The surface that the binder covers is largely helical, a patch of leucines, aromatic rings and small glycine and alanine residues bordered by glutamines and charged side chains. It belongs to an RNA polymerase sigma factor 70 region 4 type 2 domain-containing protein from Streptomyces, and the design set against it is an 86-residue minibinder with four helices. All structures and effects on binding described here are computed rather than measured, and reflect how a predictive model judges the interface.

The target sequence is: MAIPATERWTAFRDEPPEGDVLNPHPRALPVTDARSRPMNQQSLLGLAGFVQLHRIHYLSYARARLLDETASQAAVDATISVVAGRWSELLRNARPAADAWQQLRAQIQAVSRDADGPDPAVGRLYCALPQDTADTALLRWRLSMTPEAIADLMGIDIPTVTASLLTARRQFSDTALRQLEHHASQQ

The starting binder is: EEEERREIKRRDLYFFLKFFRKIIRRSGGNNPISYDFLPAMEDAAEDGDWESILLLFFEFFFFVGDNDDDERDFFFFLFLLITRER

Structure prediction before any mutation:
């Protein structure tokens, strides 16, 4: 059935990237910089690969931070919309995944004011640790990601991930870490 | 500037190849011919042969790979966009 497939991706084909995604803030950022070039056809392969590799993990992270499925989907979609609109610009940087990760954090921060906060174990984590260190710990112990996968997702190197995990383990009680891991075991 | 463009293309291709390796590993247990596509794709990517990259990807993705409907629909549109931009 070609029609359902065509209809599902019509917005990607016929509209500018900012208009094709479910982005609640179509004018929040100038998507096209005056010096930015339009995304060419060759860049679509890398962008598609990036989205396919990262979107599910972005969503898992957002769910852990927000405990709100609609807000999580919206934050991830907005992140992908910004990344798509600026993909060529992001590729000029050595670590495009790091820039995309920062965009995700910004989108989550923007919506987190309305929530009571995440579950208590996650709340304590972000109260006790710098944000990058808390992200690493959340991905490792709540979401059961390997240090290698965390590094790929956050766009940082593995030694930085390892150092952050050691810092988190030194500053966080064994009980608090078990509370984080206990939720992951119930999945 | 030309070196910058090459580096940008290399970084773009890195994400595409990483995804392609993932779908090959997902399919390879059920269809051993899937593993034949990886060396060919890596050779095409090393040569910067975008036409071969696209042909190999779409041959694999649409005719060999065991992909879900959302992946198939998304990459079918990507193929149409790229082939029409001649």
């Amino acid at each position: 059935m070609a029609i359902p497939a065509t209809e599902r991706w019509t917005a990607f084909r016929d509209e500018p990237p900012e208009g094709d995604v479910l982005n609640p803030h179509p004018r929040a950022l100038p998507v096209t910089d005056a010096r930015s070039r339009p995304m060419n056809q060759q860049s679509l392969l890398g962008l598609a690969g990036f989205v396919q590799l990262h979107r599910i993990h972005y969503l898992s992270y957002a769910r852990a931070r927000l405990l709100d499925e609609t807000a999580s989907q919206a934050a991830v979609d907005a992140t992908i919309s910004v990344v798509a609109g600026r993909w060529s610009e992001l590729l000029r940087n050595a670590r495009p995944a790091a820039d995309a990760w920062q965009q995700l954090r910004a989108q989550i921060q923007a919506v987190s004011r309305d929530a009571d906060g995440p579950d208590p174990a996650v709340g304590r984590l972000y109260c006790a640790l710098p944000q990058d260190t808390a992200d690493t710990a959340l991905l490792r112990w709540r979401l059961s990601m390997t240090p290698e996968a965390i590094a790929d997702l956050m766009g940082i190197d593995i030694p930085t991930v390892t150092a952050s995990l050691l810092t988190a383990r030194r500053q966080f009680s064994d009980t608090a870490l078990r509370q984080l891991e206990h939720h992951a075991s119930q999945q | 500037e030309e070196e910058e463009r090459r580096e940008i293309k290399r970084r773009d291709l890195y994400f595409f190849l990483k995804f392609f390796r993932k779908i090959i590993r997902r399919s390879g247990g059920n269809n051993p011919i899937s593993y034949d596509f990886l060396p060919a794709m890596e050779d095409a990517a090393e040569d910067g042969d975008w036409e071969s990259i696209l042909l190999l990807f779409f041959e694999f993705f649409f005719f060999v790979g065991d992909n879900d409907d959302d992946e198939r629909d998304f990459f079918f549109f990507l193929f149409l966009l790229i082939t029409r931009e001649r």

In the starting model, the binder's first helix lays I8 against target L91 and R92, F15 against target G46, F50, W87 and P96, F16 against target L45, and F19 against target G49, Q52 and L53. Salt bridges join binder E4 to target R92 and binder K18 to target D152. W50 in the binder's third helix and several residues of its fourth complete the interface. Each variant is made from, and compared with, the best design so far, called the parent.

The replacement L81→H, in the binder's fourth helix, has essentially no predicted effect on binding. The leucine rests on target L44, whereas the more polar histidine meets target L29 in a shifted pose. Binder K9 picks up target Q42, but binder I82 and E85 let go of target L45 and Q41, respectively. These exchanges appear to cancel, and the starting design remains the parent.

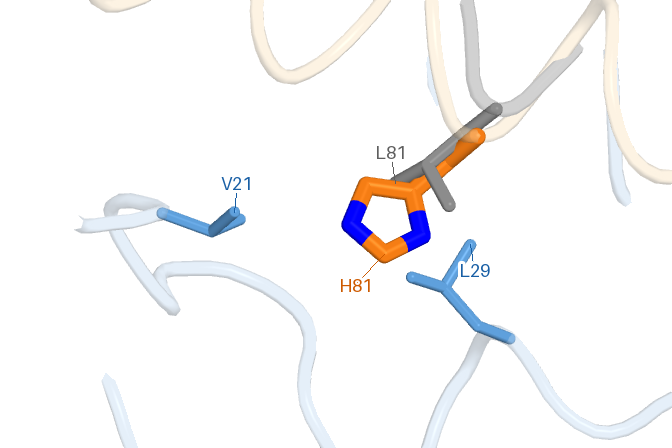
Binder L81→H is shown near target V21 and L29, with the old binder laid onto the new pose, the old side chain in gray, the new one in orange and target residues in blue. The close-ups each come from a single predicted structure, whose polar contacts are dashed; some don't hold up in repeat predictions, and the text doesn't count them.

The binder with Y14→F, in the first helix, is predicted to roughly match the parent. The tyrosine only grazes target D152, and without the hydroxyl the ring has no lasting partner on the target. As the pose adjusts, binder R5, L13 and F15 gain packing while binder K18, L78 and I82 lose some. The hydroxyl seems dispensable, but removing it brings no clear advantage, and the replacement is not kept.

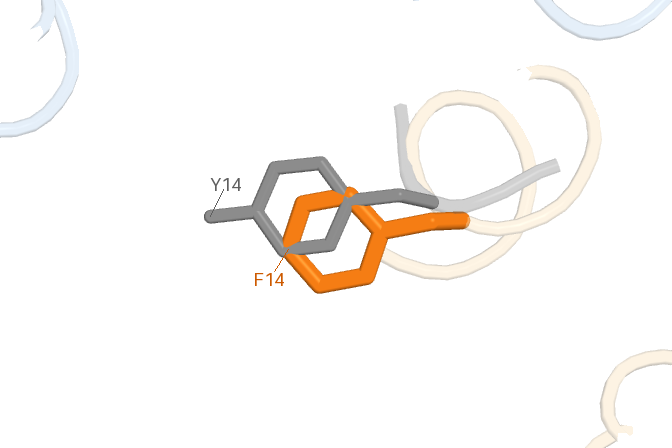
Binder Y14→F is shown with the old binder laid onto the new pose and no target residue near enough to draw.

The variant bearing F15→Y, at the next position, is expected to engage the target more tightly than the parent does. The ring keeps its place against target F50, W87 and P96, although it leaves target G46. In the shifted pose, binder R11 adds packing against target N93 and binder I82 reaches target L44, while binder D12 loses its hydrogen bond to the backbone of target G46 and binder L78 leaves target L45. Tyrosine preserves the flat face that suits aromatic and proline neighbours. No hydrogen bond from its hydroxyl to the target appears, so the benefit may come from the way the binder resettles. This variant becomes the parent.

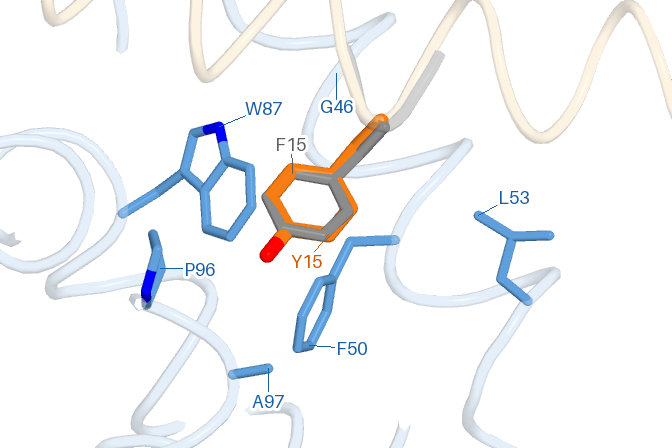
Binder F15→Y is shown among target G46, F50, L53, W87, P96 and A97, with the old binder superimposed on the new pose.

With I8→V, earlier in the first helix, the modelled complex is likely about as tight as the parent's. Valine is shorter by a carbon but still lies against target L91 and R92, and farther away binder I82 trades target L44 for Q41. Either branched hydrophobic side chain seems sufficient here, and the parent keeps I8.

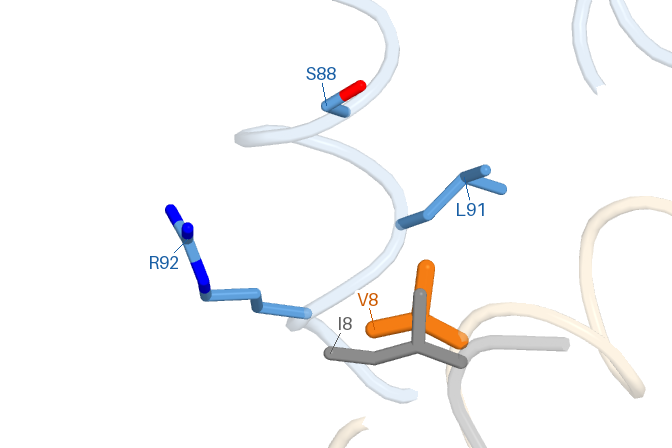
Binder I8→V is shown beside target S88, L91 and R92.

The next variant combines D12→N and K22→Q in the first helix with L81→Y and E85→G in the fourth, and their joint effect on binding is computed to be favorable. Binder D12 lies against target S43 and L91 and hydrogen-bonds to target W87. The asparagine keeps that bond, adds one to target S43, and nestles against target Q42, S43 and G46. A neutral amide can both donate and accept hydrogen bonds and is easier to bury than a carboxylate, which plausibly suits this site.

Binder Q22 settles on target L53, which the lysine only brushes, and the larger Y81 likewise firms up a marginal contact with target L44. Binder position 85 has no stable target contact before or after. Binder R11 also rearranges, exchanging a hydrogen bond to the backbone of target R92 for one to that of A94. Because the replacements arrive together, none can be credited alone, and all four pass into the new parent.

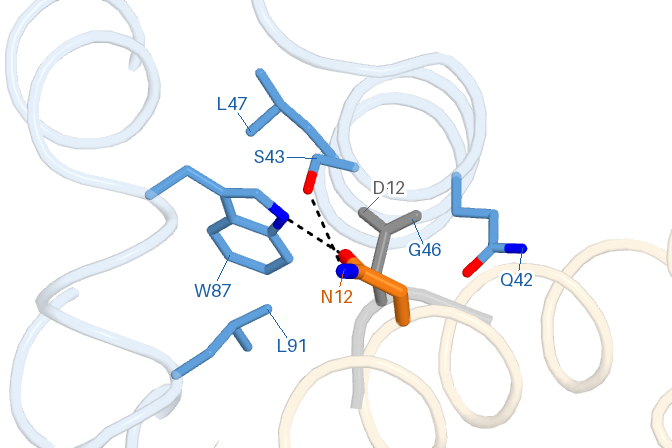
Binder D12→N is shown with target Q42, S43, G46, L47, W87 and L91.

The binder with P39→D, in the second helix, is predicted to underperform the parent by a wide margin. Neither residue holds a contact with the target, yet the pose changes, and binder F75 comes away from target A48 and Q52 while binder L78 regains target L45. Exchanging a rigid proline for a charged, more flexible residue may alter how the binder's helices sit together, although the contacts do not explain so large a loss. P39 is retained.

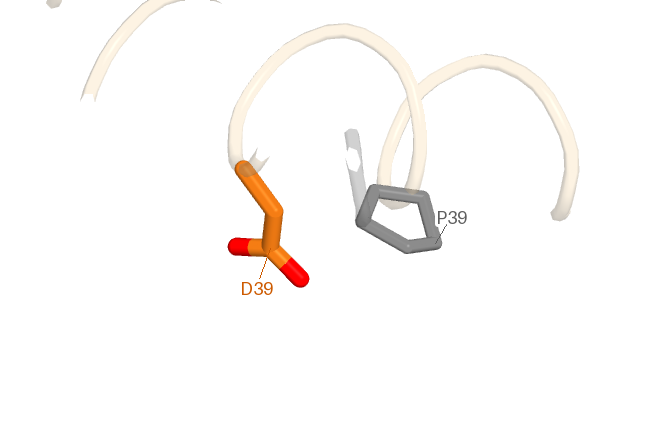
Binder P39→D is shown with the old binder overlaid on the new pose and no target residue within drawing range.

The variant bearing F19→A, in the first helix, is expected to hold the target less tightly than the parent does. Alanine still touches target G49, Q52 and L53, but a methyl group covers much less of them than a phenyl ring can. Binder Q22 also loses target L53, binder L54 loses target L45, and the hydrogen bond from binder W50 to target Q42 disappears, with only binder I53 gaining a hold on target L45. The bulk of the ring probably matters even though the neighbours are unchanged, and F19 stays.

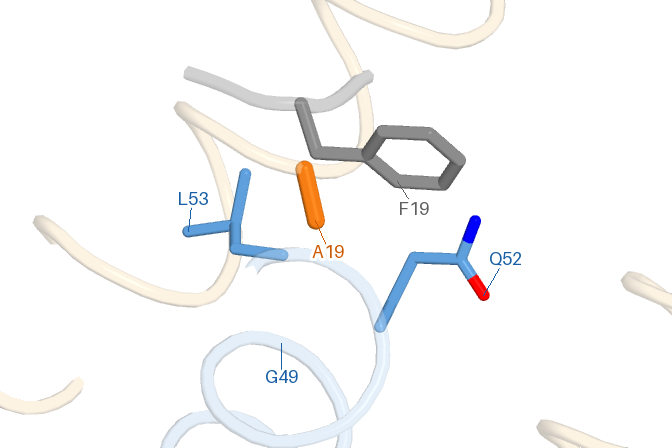
Binder F19→A is shown against target G49, Q52 and L53, with the old binder laid onto the new pose.

The complex formed with F16→I, one turn back along the same helix, is predicted to be looser than the parent's. Isoleucine keeps the phenylalanine's contact with target L45 and adds target G46. The pose shifts, however, so that binder R11 gives up target P96 and moves a backbone hydrogen bond from target A94 back to R92, and binder W50 loses its bond to target Q42. A new hydrogen bond from binder Y14 to target D152 evidently does not compensate. A side chain branched close to the backbone may seat the helix less well than a flat ring, and the parent is unchanged.

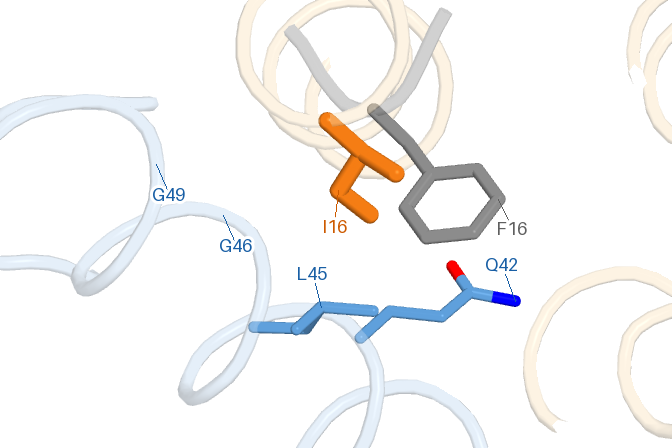
Binder F16→I is shown with target Q42, L45, G46 and G49.

Made together, K9→F in the first helix, V64→T in the third, and D70→E and D73→R in the fourth have a strongly unfavorable predicted effect on binding. Binder F9 leans on target Q42, which the lysine hardly reaches, while E70 loses the aspartate's faint contact with target H25. Binder positions 64 and 73 have no persistent target partner in either form, and the hydrogen bond from binder W50 to target Q42 is again lost. These modest changes do not account for the size of the decline, nor can it be assigned to any one replacement. None is carried forward.

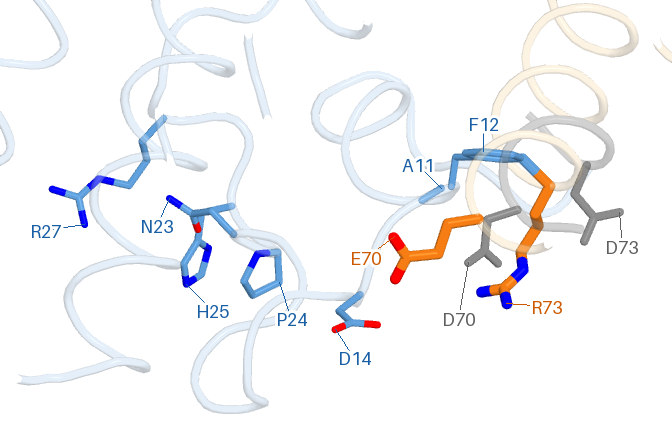
Binder D70→E and D73→R are shown near target A11, F12, D14, N23, P24, H25 and R27.

The binder with E71→Q, in the fourth helix, falls short of the parent in computed binding. The glutamate lies at the fringe of target R27 and Q52, and the glutamine at the fringe of target M1 and Q52. Binder Q22 and F75 lose target L53 and A48, respectively, while binder L78 gains target L45. Since the two side chains are similar in size, a lost attraction to the positive target R27 is a reasonable inference, even without a salt bridge. The parent keeps E71.

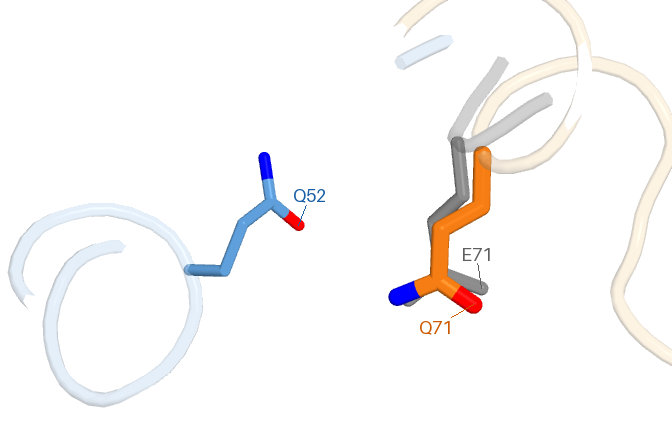
Binder E71→Q is shown beside target Q52.

The variant bearing F76→R, also in the fourth helix, is modelled as engaging the target more tightly than the parent does. The phenylalanine makes no sustained target contact, and the arginine only skims target F12 and E18. The clearer change is in the binder's third helix, where the new pose brings L55 onto target W9 and F58 onto target R8 and W9. A positive charge near the acidic target E18 may encourage this arrangement, so that much of the benefit would be indirect. This variant becomes the parent.

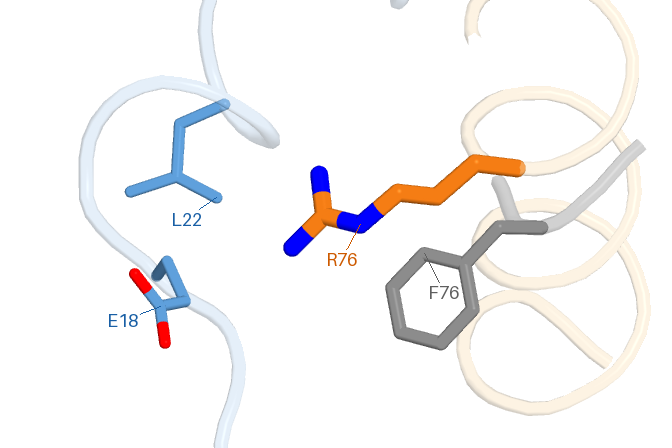
Binder F76→R is shown with target E18 and L22.

With R84→D, near the end of the fourth helix, the predicted complex is likely looser than the parent's. The arginine hydrogen-bonds to the backbone of target R13 and E15 and lies along target P17. Aspartate, which is short and cannot donate to backbone carbonyls, keeps none of this. The salt bridge from binder D70 to target R27 also goes, as does the packing of binder Y81 and I82 against target T32 and L44, respectively. R84 appears to fasten this end of the helix and is retained.

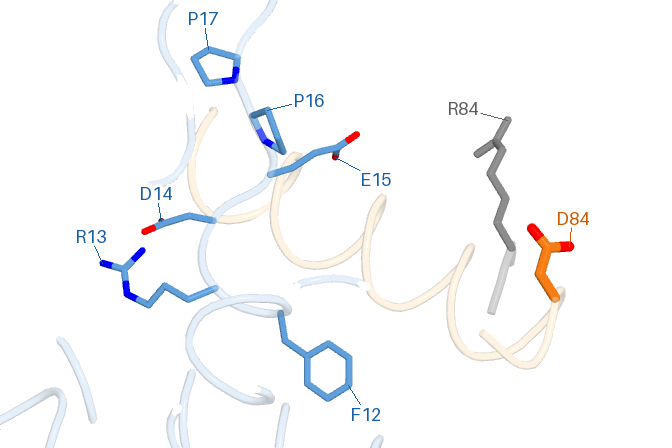
Binder R84→D is shown alongside target F12, R13, D14, E15, P16 and P17.

The computed effect of E7→R, early in the first helix, is close to null. Neither side chain settles against the target, and contacts elsewhere are unchanged. The position seems to tolerate either charge, and the parent stays as it is.

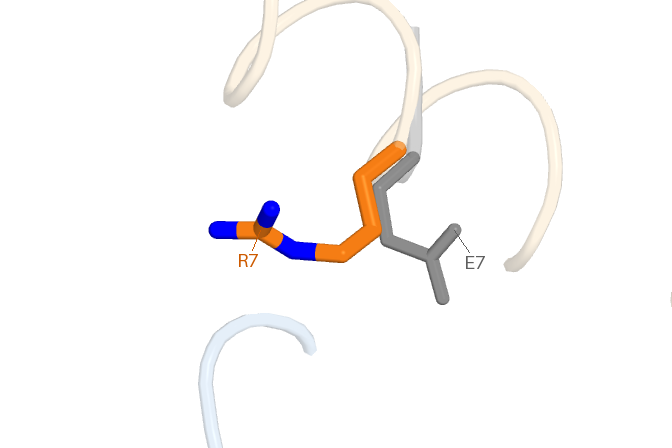
Binder E7→R is shown with no target residue close enough to draw.

A binder combining E4→R in the first helix with D70→F, F75→Y and R76→N in the fourth is predicted to bind far less well than the parent. Binder R4 still touches target R92, but a like-charged pair takes the place of the salt bridge. Binder F70 meets target Q52 at the cost of the aspartate's salt bridge to target R27. Binder Y75 loses the phenylalanine's hold on target Q52, and N76 lacks the arginine's light contact with target F12 and E18. Binder Q22, W50 and F58 lose interactions too. Poorer charge pairing is a plausible cause, but the individual effects cannot be separated, and the variant is set aside.

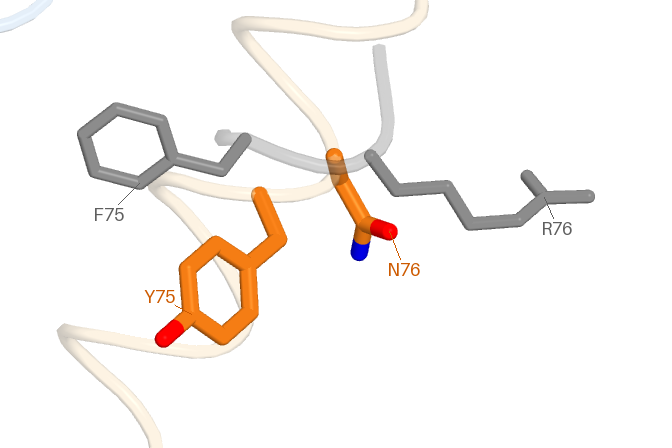
Binder R76→N and F75→Y are shown with the old binder superimposed on the new pose and no target residue near enough to include.

The variant bearing D36→R, in the second helix, is expected to engage the target less tightly than the parent does. Neither residue has a stable target contact, yet binder F58 leaves target W9, binder F63 leaves target R8, and binder D70 loses its salt bridge to target R27. The charge reversal may act through the binder's own fold or through longer-range electrostatics, which the contacts cannot distinguish. D36 is kept.

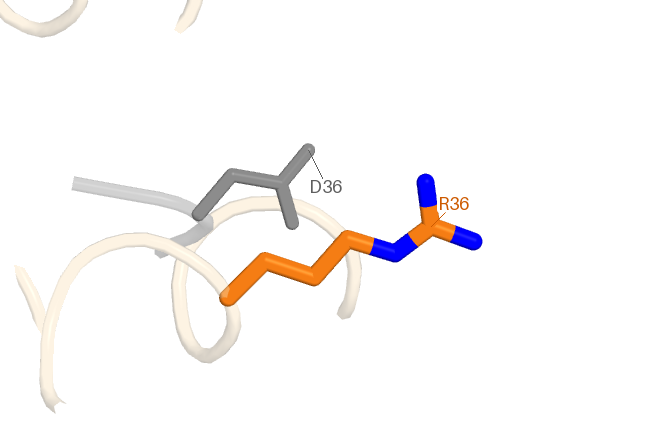
Binder D36→R is shown with no target residue within drawing range.

The best design overall is therefore the parent established by F76→R, which also carries D12→N, F15→Y, K22→Q, L81→Y and E85→G. Its predicted binding is far better than that of the starting design, and its interface is modelled with confidence.

Its sequence is: EEEERREIKRRNLYYFLKFFRQIIRRSGGNNPISYDFLPAMEDAAEDGDWESILLLFFEFFFFVGDNDDDERDFFRFLFLYITRGR

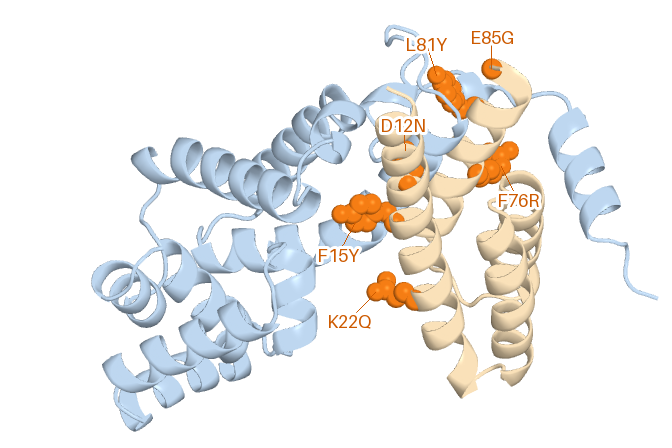
The whole final complex is shown with the target in pale blue, the binder in pale orange and the side chains that differ from the start as orange spheres.

Against this target, the predictions favor a first helix with an aromatic face: tyrosine at binder position 15 against target F50 and W87, and phenylalanines at 16 and 19 over target L45, G49, Q52 and L53. Binder position 8 accepts isoleucine or valine against target L91 and R92. Around this core, the best design pairs binder E4 and K18 with target R92 and D152, and draws hydrogen bonds from binder R11, N12 and W50, although N12, Q22, Y81 and G85 are supported only as a group.

On the other side of the interface, the models favor hydrophobic residues at binder positions 54, 55 and 58 over target W9, and a fourth helix whose nonpolar side chains cover target F12, L44 and their neighbours. That helix fares best with acidic residues at 70 and 71 near target R27, arginine at 76, and arginine at 84 to reach the target backbone. The predictions argue against trading the binder's rings at 16 and 19 for smaller aliphatic groups, neutralizing E71, or reversing the charge of R84. They also caution against treating every position outside the interface as free, since binder E7→R is tolerated while D36→R and especially P39→D, both in the second helix, weaken predicted binding.